# Mutating a helical minibinder against a STAS/SEC14 domain-containing protein

Target sequence: MTFDLVWRKRGLVIHFKGVVDGKTLLSATYAVQSDKRFDELLYMVADYTDCSEFSASGIDLDQTIAMTIASSLTNAKFRLARVSTNPQVIAAADGYAAMPLNAFTVHTFPTLETAFEWLGVENL

Starting binder sequence: NEEKEEREEFVRVAREQRQELKKAKEEGKPEEMETAAMNILKAILKYAKAMHEIFARRRAEVKAQ

Co-folded model of the target and the binder:
Amino acid sequence: MTFDLVWRKRGLVIHFKGVVDGKTLLSATYAVQSDKRFDELLYMVADYTDCSEFSASGIDLDQTIAMTIASSLTNAKFRLARVSTNPQVIAAADGYAAMPLNAFTVHTFPTLETAFEWLGVENL
Amino acid sequence: NEEKEEREEFVRVAREQRQELKKAKEEGKPEEMETAAMNILKAILKYAKAMHEIFARRRAEVKAQ
Repeated sequence: MTFDLVWRKRGLVIHFKGVVDGKTLLSATYAVQSDKRFDELLYMVADYTDCSEFSASGIDLDQTIAMTIASSLTNAKFRLARVSTNPQVIAAADGYAAMPLNAFTVHTFPTLETAFEWLGVENL
Repeated sequence: NEEKEEREEFVRVAREQRQELKKAKEEGKPEEMETAAMNILKAILKYAKAMHEIFARRRAEVKAQ
């Protein structure tokens, strides 16, 4: 697995590492939503700081966004912080920003520190 | 199984509509582009609803163990 999960009382941090492709994103999404702790989450942090290559596109991203929307059906106040300075990750995020998927609040940050500041919670 | 069937149906529809979107863009047909984009959105939302129900059920089953 090229990701690690760090569970908190009402939050989850996903650390992606190395090569992140569509299979990696789907595996992370499945692992998260299969966990009983998911029902109590108010936020997630998708941390791409250690991502060296991002190769998910097209239908893989469609599936990932669908699973993310599924998360919002569990809790409409859910917030997602995406942490990345990787152009490939940011381009993928921008591709879906214009869709009328008004399901939950999501923002991209350059560092974990700024993401946790926005969420109003303690850093790891 | 139920999850696999939903995933395969989604992939089939999404692939088809992304091909239609690409063709419409290359041919400069904005109404066809809008139709394909709307169908992709509908497929995403339908799949999201199905996955939410499946995973919510699975989490409930885990909690009952």

The target was a STAS/SEC14 domain-containing protein from unclassified Betaproteobacteria. Its mostly helical site had a largely nonpolar middle (Y30, A66, M67, I69, A70 and L73), flanked by I59, D62 and Q63 on one side and a mostly polar stretch from Q33 to D39 on the other. The 65-residue binder laid its second helix across this surface, while its first helix reached target Y30 and the region around target D62.

All structures and outcomes here were predicted rather than measured, and real binding may differ. Each variant was built on, and compared with, the best design so far, called the working design.

## Y47V/V62W

Y47V/V62W underperformed the starting design by a wide margin in silico. Binder Y47, on helix 2, had rested against target Q63 and A66, whereas the shorter valine only grazed Q63. Near the helix end, W62 brushed target S34, D35 and K36 without keeping valine's packing against K36. Lost packing may explain the drop, though neither mutation was tested alone.

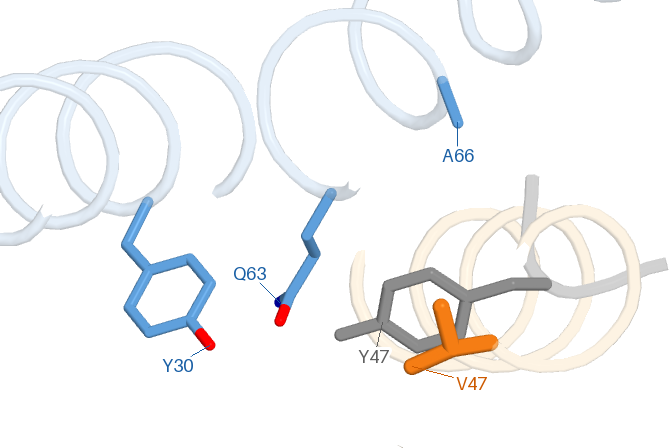
Y47V beside target Y30, Q63 and A66, with the old side chain gray, the new one orange and target residues blue. The close-ups each come from a single predicted structure, whose polar contacts are dashed; some don't hold up in repeat predictions, and the text doesn't count them.

## M51F/V62R

M51F/V62R outperformed the starting design in silico and became the working design. Binder M51 had packed against target M67, and phenylalanine kept that contact while also reaching Y30 and Q33. Binder R62 only skimmed target S34, and binder R7 gained a hydrogen bond to target Y30. The broad ring plausibly covered this patch better than methionine, but its effect was not separated from that of V62R.

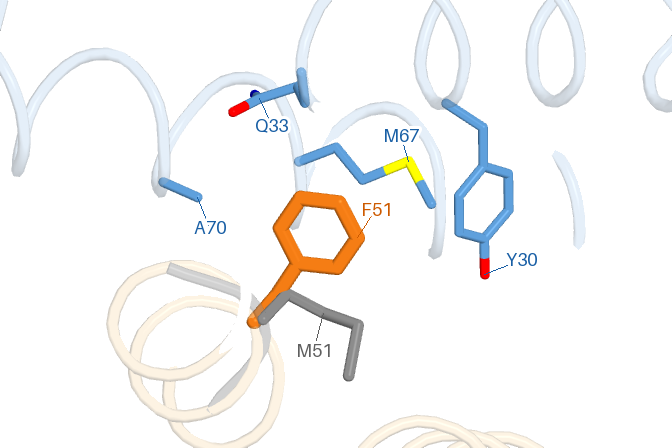
M51F with target Y30, Q33, M67 and A70.

## F10H/A14M/I44W/F55S

In silico, F10H/A14M/I44W/F55S greatly underperformed the working design, and the binder could not be placed reliably. Binder F10 had lain against target D62 and Q63, A14 against I59, I44 against D62 and A66, and F55 against Y30, Q33 and S34. Added bulk at binder positions 14 and 44 may have crowded the interface, while serine removed an aromatic surface.

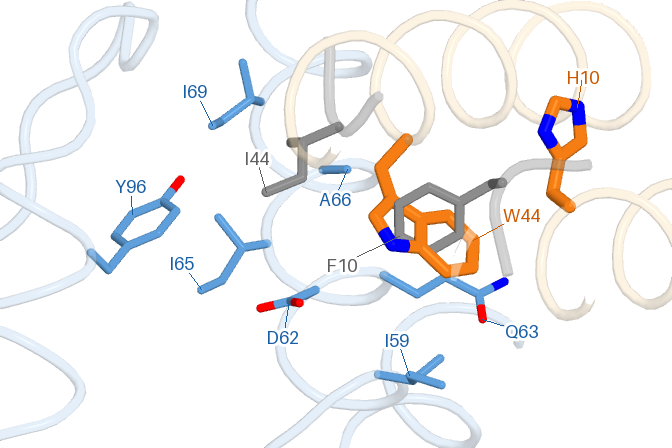
I44W and F10H among target I59, D62, Q63, I65, A66, I69 and Y96.

## L41W/H52M

L41W/H52M underperformed heavily in silico, leaving the binding arrangement uncertain. Binder L41 had touched target L101, and binder H52 had packed against target A70, L73 and T74 while hydrogen bonding to T74. Methionine would replace that bond poorly, and tryptophan may have been too large beside the target loop.

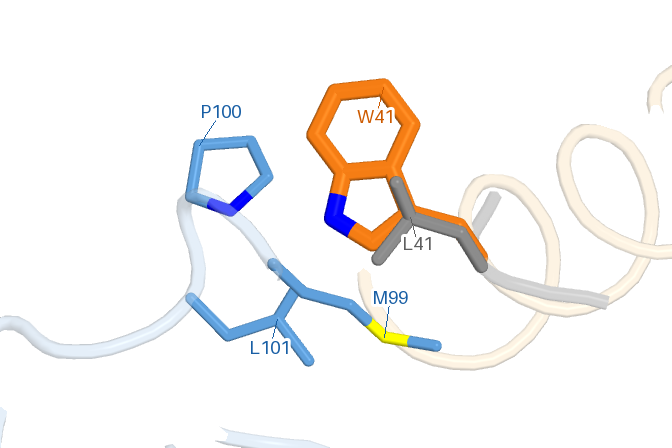
L41W near target M99, P100 and L101, with the variant overlaid on the working design's pose.

## E3T/A48S/F51Y/R59H

E3T/A48S/F51Y/R59H fell far short of the working design in silico. The binder sat differently, with S48 against target L101 and Y51 against target I65 and M99. Binder T3 and H59 made no stable contact, giving up the hydrogen bond to target Y30 and the salt bridge to target D39, respectively. Losing these polar anchors may have let the binder shift.

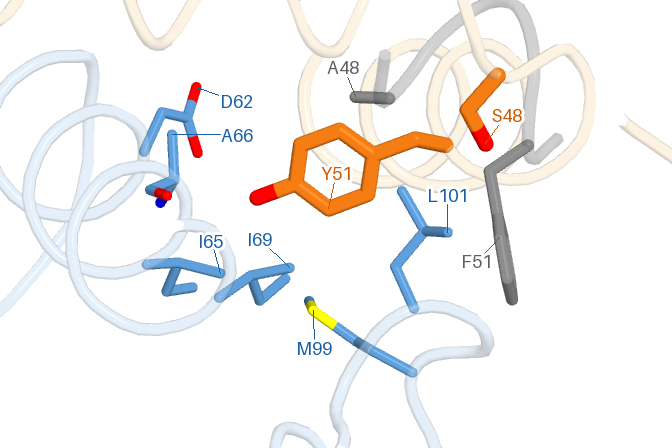
F51Y and A48S with target D62, I65, A66, I69, M99 and L101, the earlier binder overlaid on the variant's pose.

## R7H/R58I

R7H/R58I roughly matched the working design in silico and was not kept. Binder position 7 traded a hydrogen bond with target Y30 for one with Q63, and I58 just reached target S34, where arginine had made no lasting contact. Both positions seemed tolerant of change.

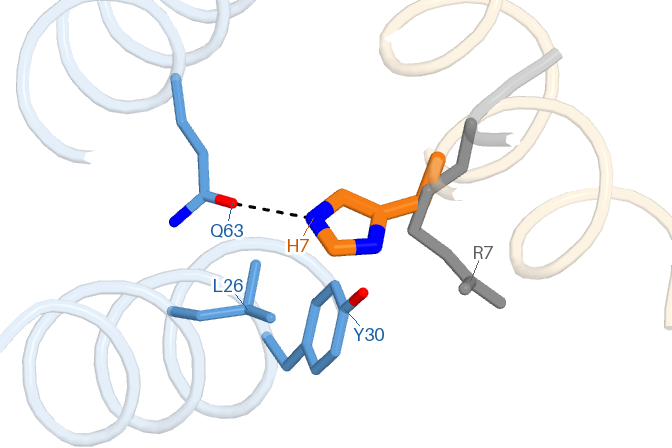
R7H alongside target L26, Y30 and Q63.

## F10L/R15K/F51L/I54L

F10L/R15K/F51L/I54L strongly underperformed in silico and gave no trustworthy complex. The binder lost the F10 ring that had covered target D62 and Q63, and the F51 ring that had covered target Y30, Q33 and M67. Leucine perhaps offered too little surface, although binder R15, a partner of target I59, and the non-contacting I54 changed too.

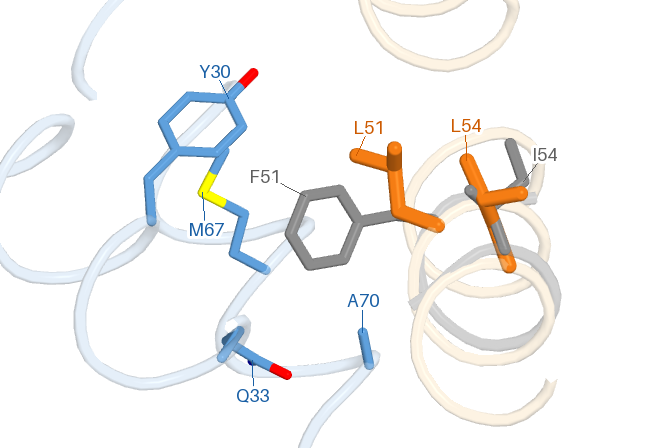
F51L and I54L near target Y30, Q33, M67 and A70, superimposed on the working design's pose.

## V11A/R18Y/F55Y/R62E

With V11A/R18Y/F55Y/R62E, the binder underperformed severely in silico, and its position was unresolved. Tyrosine could not reproduce the salt bridge from binder R18 to target D62, and F55Y added a hydroxyl to a ring that had packed against target Y30, Q33 and S34. Binder V11 and R62 had made only glancing contacts. Reduced positive charge may have suited the site's aspartates poorly.

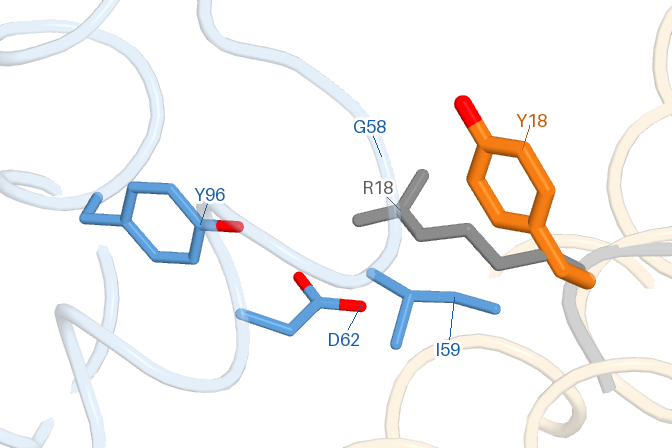
R18Y near target G58, I59, D62 and Y96, overlaid on the working design's pose.

## K4E/A14V/R18K/K63R

K4E/A14V/R18K/K63R outperformed the working design in silico, and all four mutations were carried forward. Binder V14 offered a larger nonpolar group to target I59, against which binder V11 now packed as well. Binder K18 and R63 preserved the salt bridges to target D62 and D39, E4 stayed off the interface, and R7 lost its hydrogen bond to target Y30. Closer packing around target I59 is a plausible cause, but no mutation was isolated.

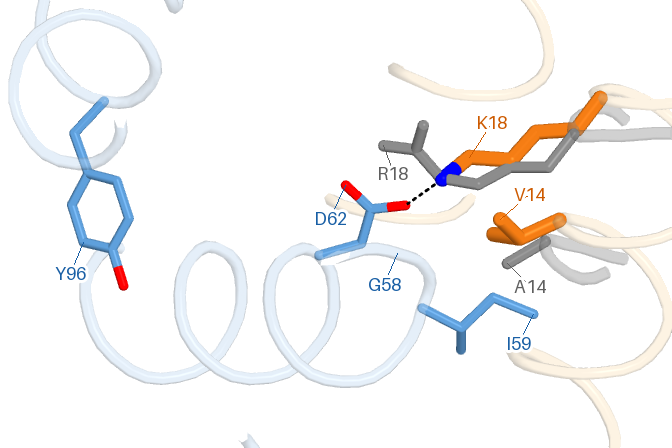
R18K and A14V with target G58, I59, D62 and Y96.

## F10I/R15I/F51H/R59A

F10I/R15I/F51H/R59A underperformed the new working design by a large margin in silico, with no dependable placement. Binder R59 had formed a salt bridge with target D39 and hydrogen bonds to target T74 and the Q33 backbone, none of which an alanine side chain can make. Altered packing at binder positions 10, 15 and 51 may have compounded the loss.

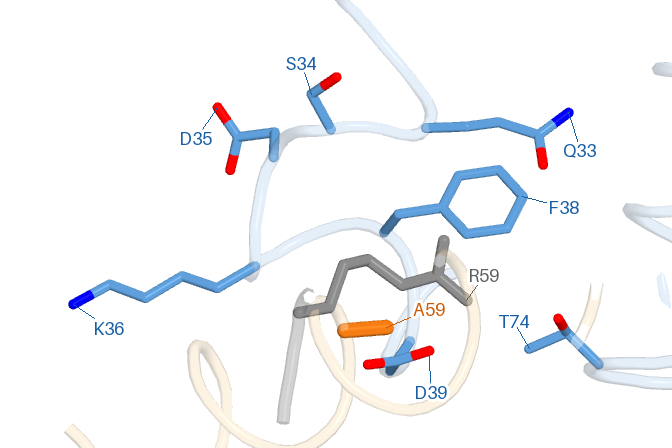
R59A among target Q33, S34, D35, K36, F38, D39 and T74, superimposed on the working design's pose.

## R7K/R63K

R7K/R63K performed about level in silico, so the working design stood. Binder K7 lay against target Q63 as arginine had, and binder K63 retained the salt bridge to target D39. Either positive side chain appeared adequate, suggesting that K63R had not driven the earlier gain.

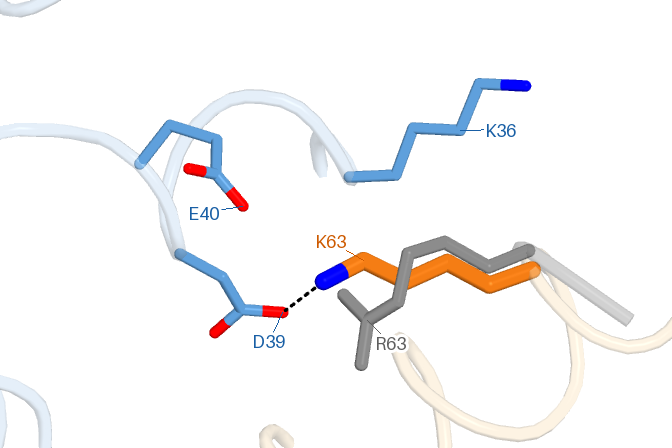
R63K beside target K36, D39 and E40.

## I44L/R63K

I44L/R63K made little difference in silico and was not adopted. Binder L44 met target D62 and A66 just as isoleucine had, and binder K63 again paired with target D39. Binder R15 lost its packing against target I59 at no evident cost. Position 44 seemed to accept another aliphatic side chain of equal size.

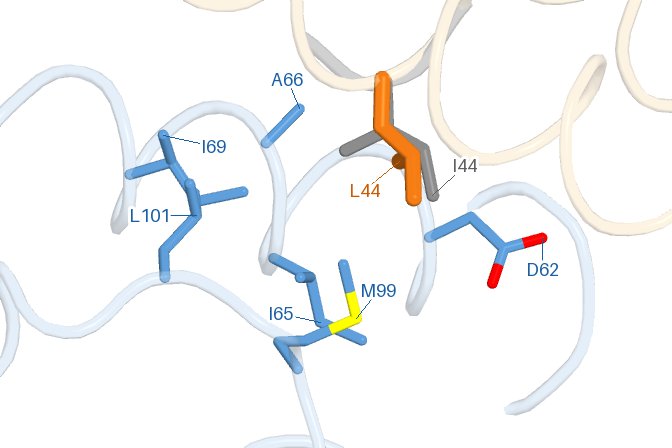
I44L with target D62, I65, A66, I69, M99 and L101.

## F51Y/F55Y/R59K/R63T

F51Y/F55Y/R59K/R63T sharply underperformed in silico, and no reliable bound structure emerged. The binder rings beside target Y30 each gained a hydroxyl, which can be costly to bury. Binder K59 kept the charge but lacked arginine's broad hydrogen-bonding group, and T63 could not form a salt bridge with target D39. Any of these could have contributed.

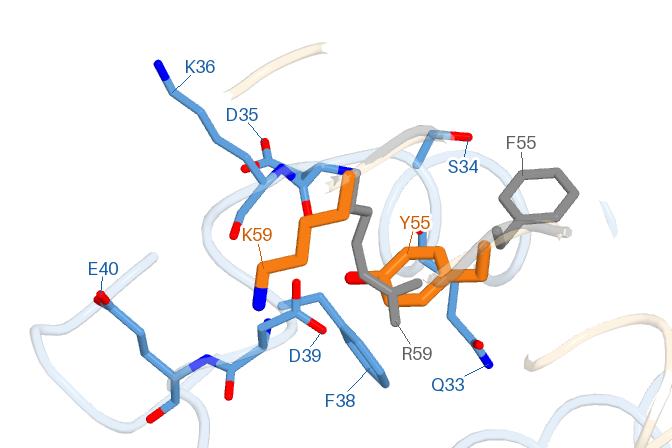
R59K and F55Y near target Q33, S34, D35, K36, F38, D39 and E40, overlaid on the working design's pose.

## R15D/A24V/E32G/H52K

In silico, R15D/A24V/E32G/H52K landed far below the working design. Binder K52 still touched target A70 and L73 but lost histidine's hydrogen bond to T74, and binder R59 lost its own bond to that threonine. Binder D15 no longer reached target I59. These losses may explain the result, although glycine at the non-contacting position 32 could also have weakened helix 2.

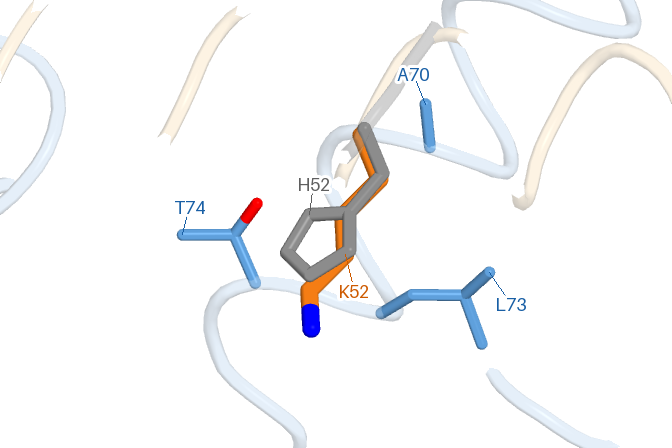
H52K against target A70, L73 and T74.

## A50K/F51Y

A50K/F51Y greatly underperformed in silico. Binder Y51 kept target Q33 and M67 but lost Y30, and binder E3 also stopped packing against that tyrosine. Binder position 50 made no stable contact before or after. The added hydroxyl was therefore the likelier cause, though an effect of A50K could not be excluded.

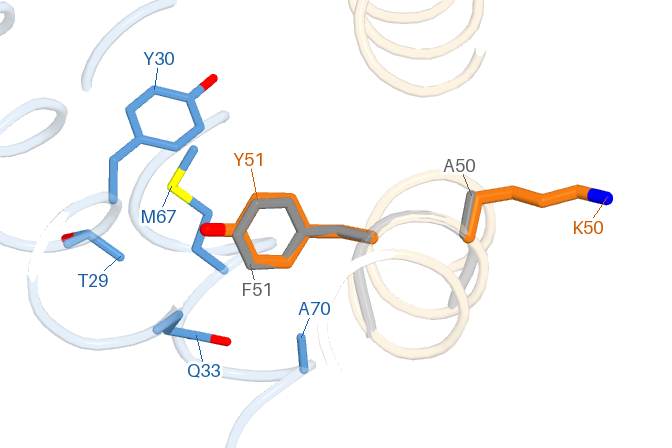
F51Y and A50K with target T29, Y30, Q33, M67 and A70.

## R7Q/L41I/Y47L/F51I

R7Q/L41I/Y47L/F51I trailed the working design by a long way in silico. Binder Y47 had been hydrogen bonded to target Y30 and Q63, whereas leucine retained only the packing against A66. Binder I51 touched target M67 and A70 but lost Y30 and Q33. Binder Q7 scarcely met target Q63, and I41 lost target M99. The smaller aliphatic groups at 47 and 51 apparently lacked the reach of the rings.

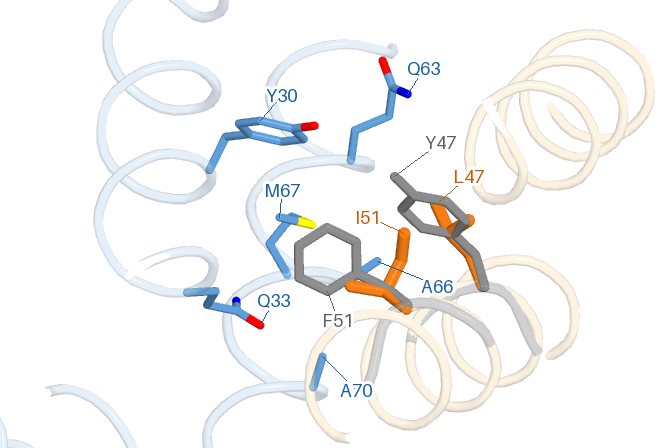
F51I and Y47L among target Y30, Q33, Q63, A66, M67 and A70.

## V14Q/R15M/Y47P/A48P

V14Q/R15M/Y47P/A48P underperformed drastically in silico, and the binder had no well-defined position. Proline lacks the backbone hydrogen that helical bonding requires, so an adjacent pair probably distorted helix 2 where it had met target Q63, A66 and I69. Binder Q14 also replaced a nonpolar partner of target I59 with a polar one.

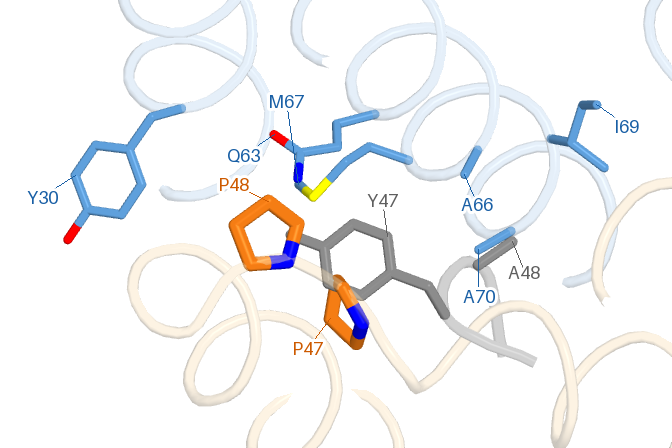
Y47P and A48P with target Y30, Q63, A66, M67, I69 and A70.

## R15D/K23E/A43I/F51Y

R15D/K23E/A43I/F51Y heavily underperformed the working design in silico. Binder D15 lost target I59, and binder Y51 held only target M67, giving up Y30 and Q33. Binder positions 23 and 43 stayed off the interface. The lost contacts echoed earlier variants carrying R15D or F51Y, without showing which mattered more.

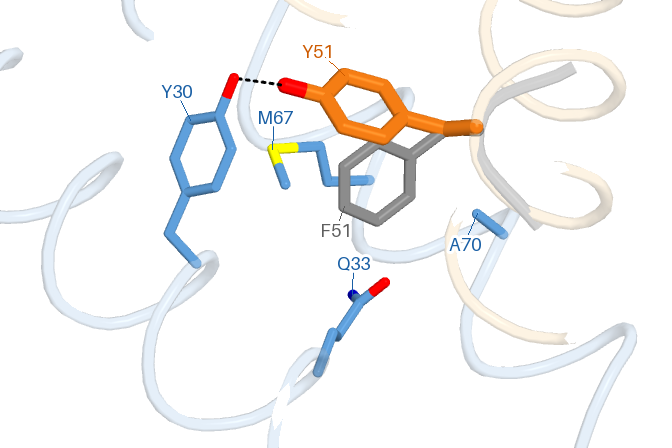
F51Y beside target Y30, Q33, M67 and A70.

## The final design

The best design overall was K4E/A14V/R18K/M51F/V62R/K63R. It far outperformed the starting design in silico, and its interface was predicted with confidence.

Final sequence: NEEEEEREEFVRVVREQKQELKKAKEEGKPEEMETAAMNILKAILKYAKAFHEIFARRRAERRAQ

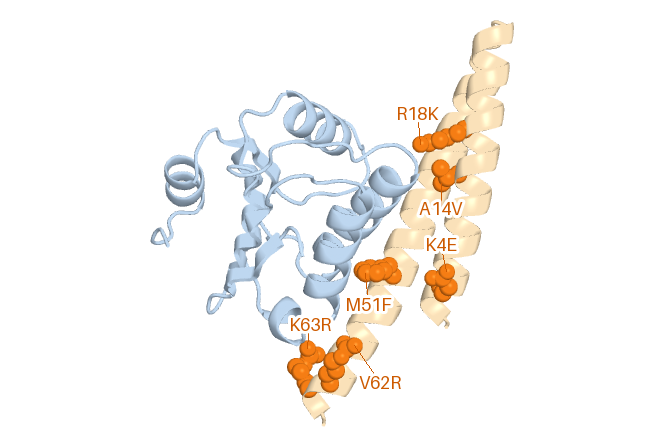
The whole final complex, with the target pale blue, the binder pale orange and side chains that differ from the start as orange spheres.

## What this target wants from a binder

Every variant combined mutations, so the preferences of single positions are inferred. The predictions favored an aromatic face on binder helix 2, with F51 over target Y30, Q33 and M67, Y47 hydrogen bonding to target Y30 and Q63, and F55 against target Y30 and S34. Beside these, the better designs kept isoleucine or leucine at 44, a small alanine at 48, and H52 bonded to target T74.

At the edges, the predictions favored positive side chains facing the target's aspartates: arginine at binder position 59 and lysine or arginine at 63 for target D39, and lysine or arginine at binder position 18 for target D62. On helix 1, they favored F10 over target D62 and Q63, and valines at 11 and 14 against target I59. Binder positions 7 and 58 appeared permissive.

The predictions disfavored variants that put tyrosine, histidine, leucine or isoleucine at binder position 51, removed the ring at 47, or replaced H52, F55 or R59. Tryptophan at 41 or 44, aspartate at 15 and proline within helix 2 also appeared only in variants that greatly underperformed in silico.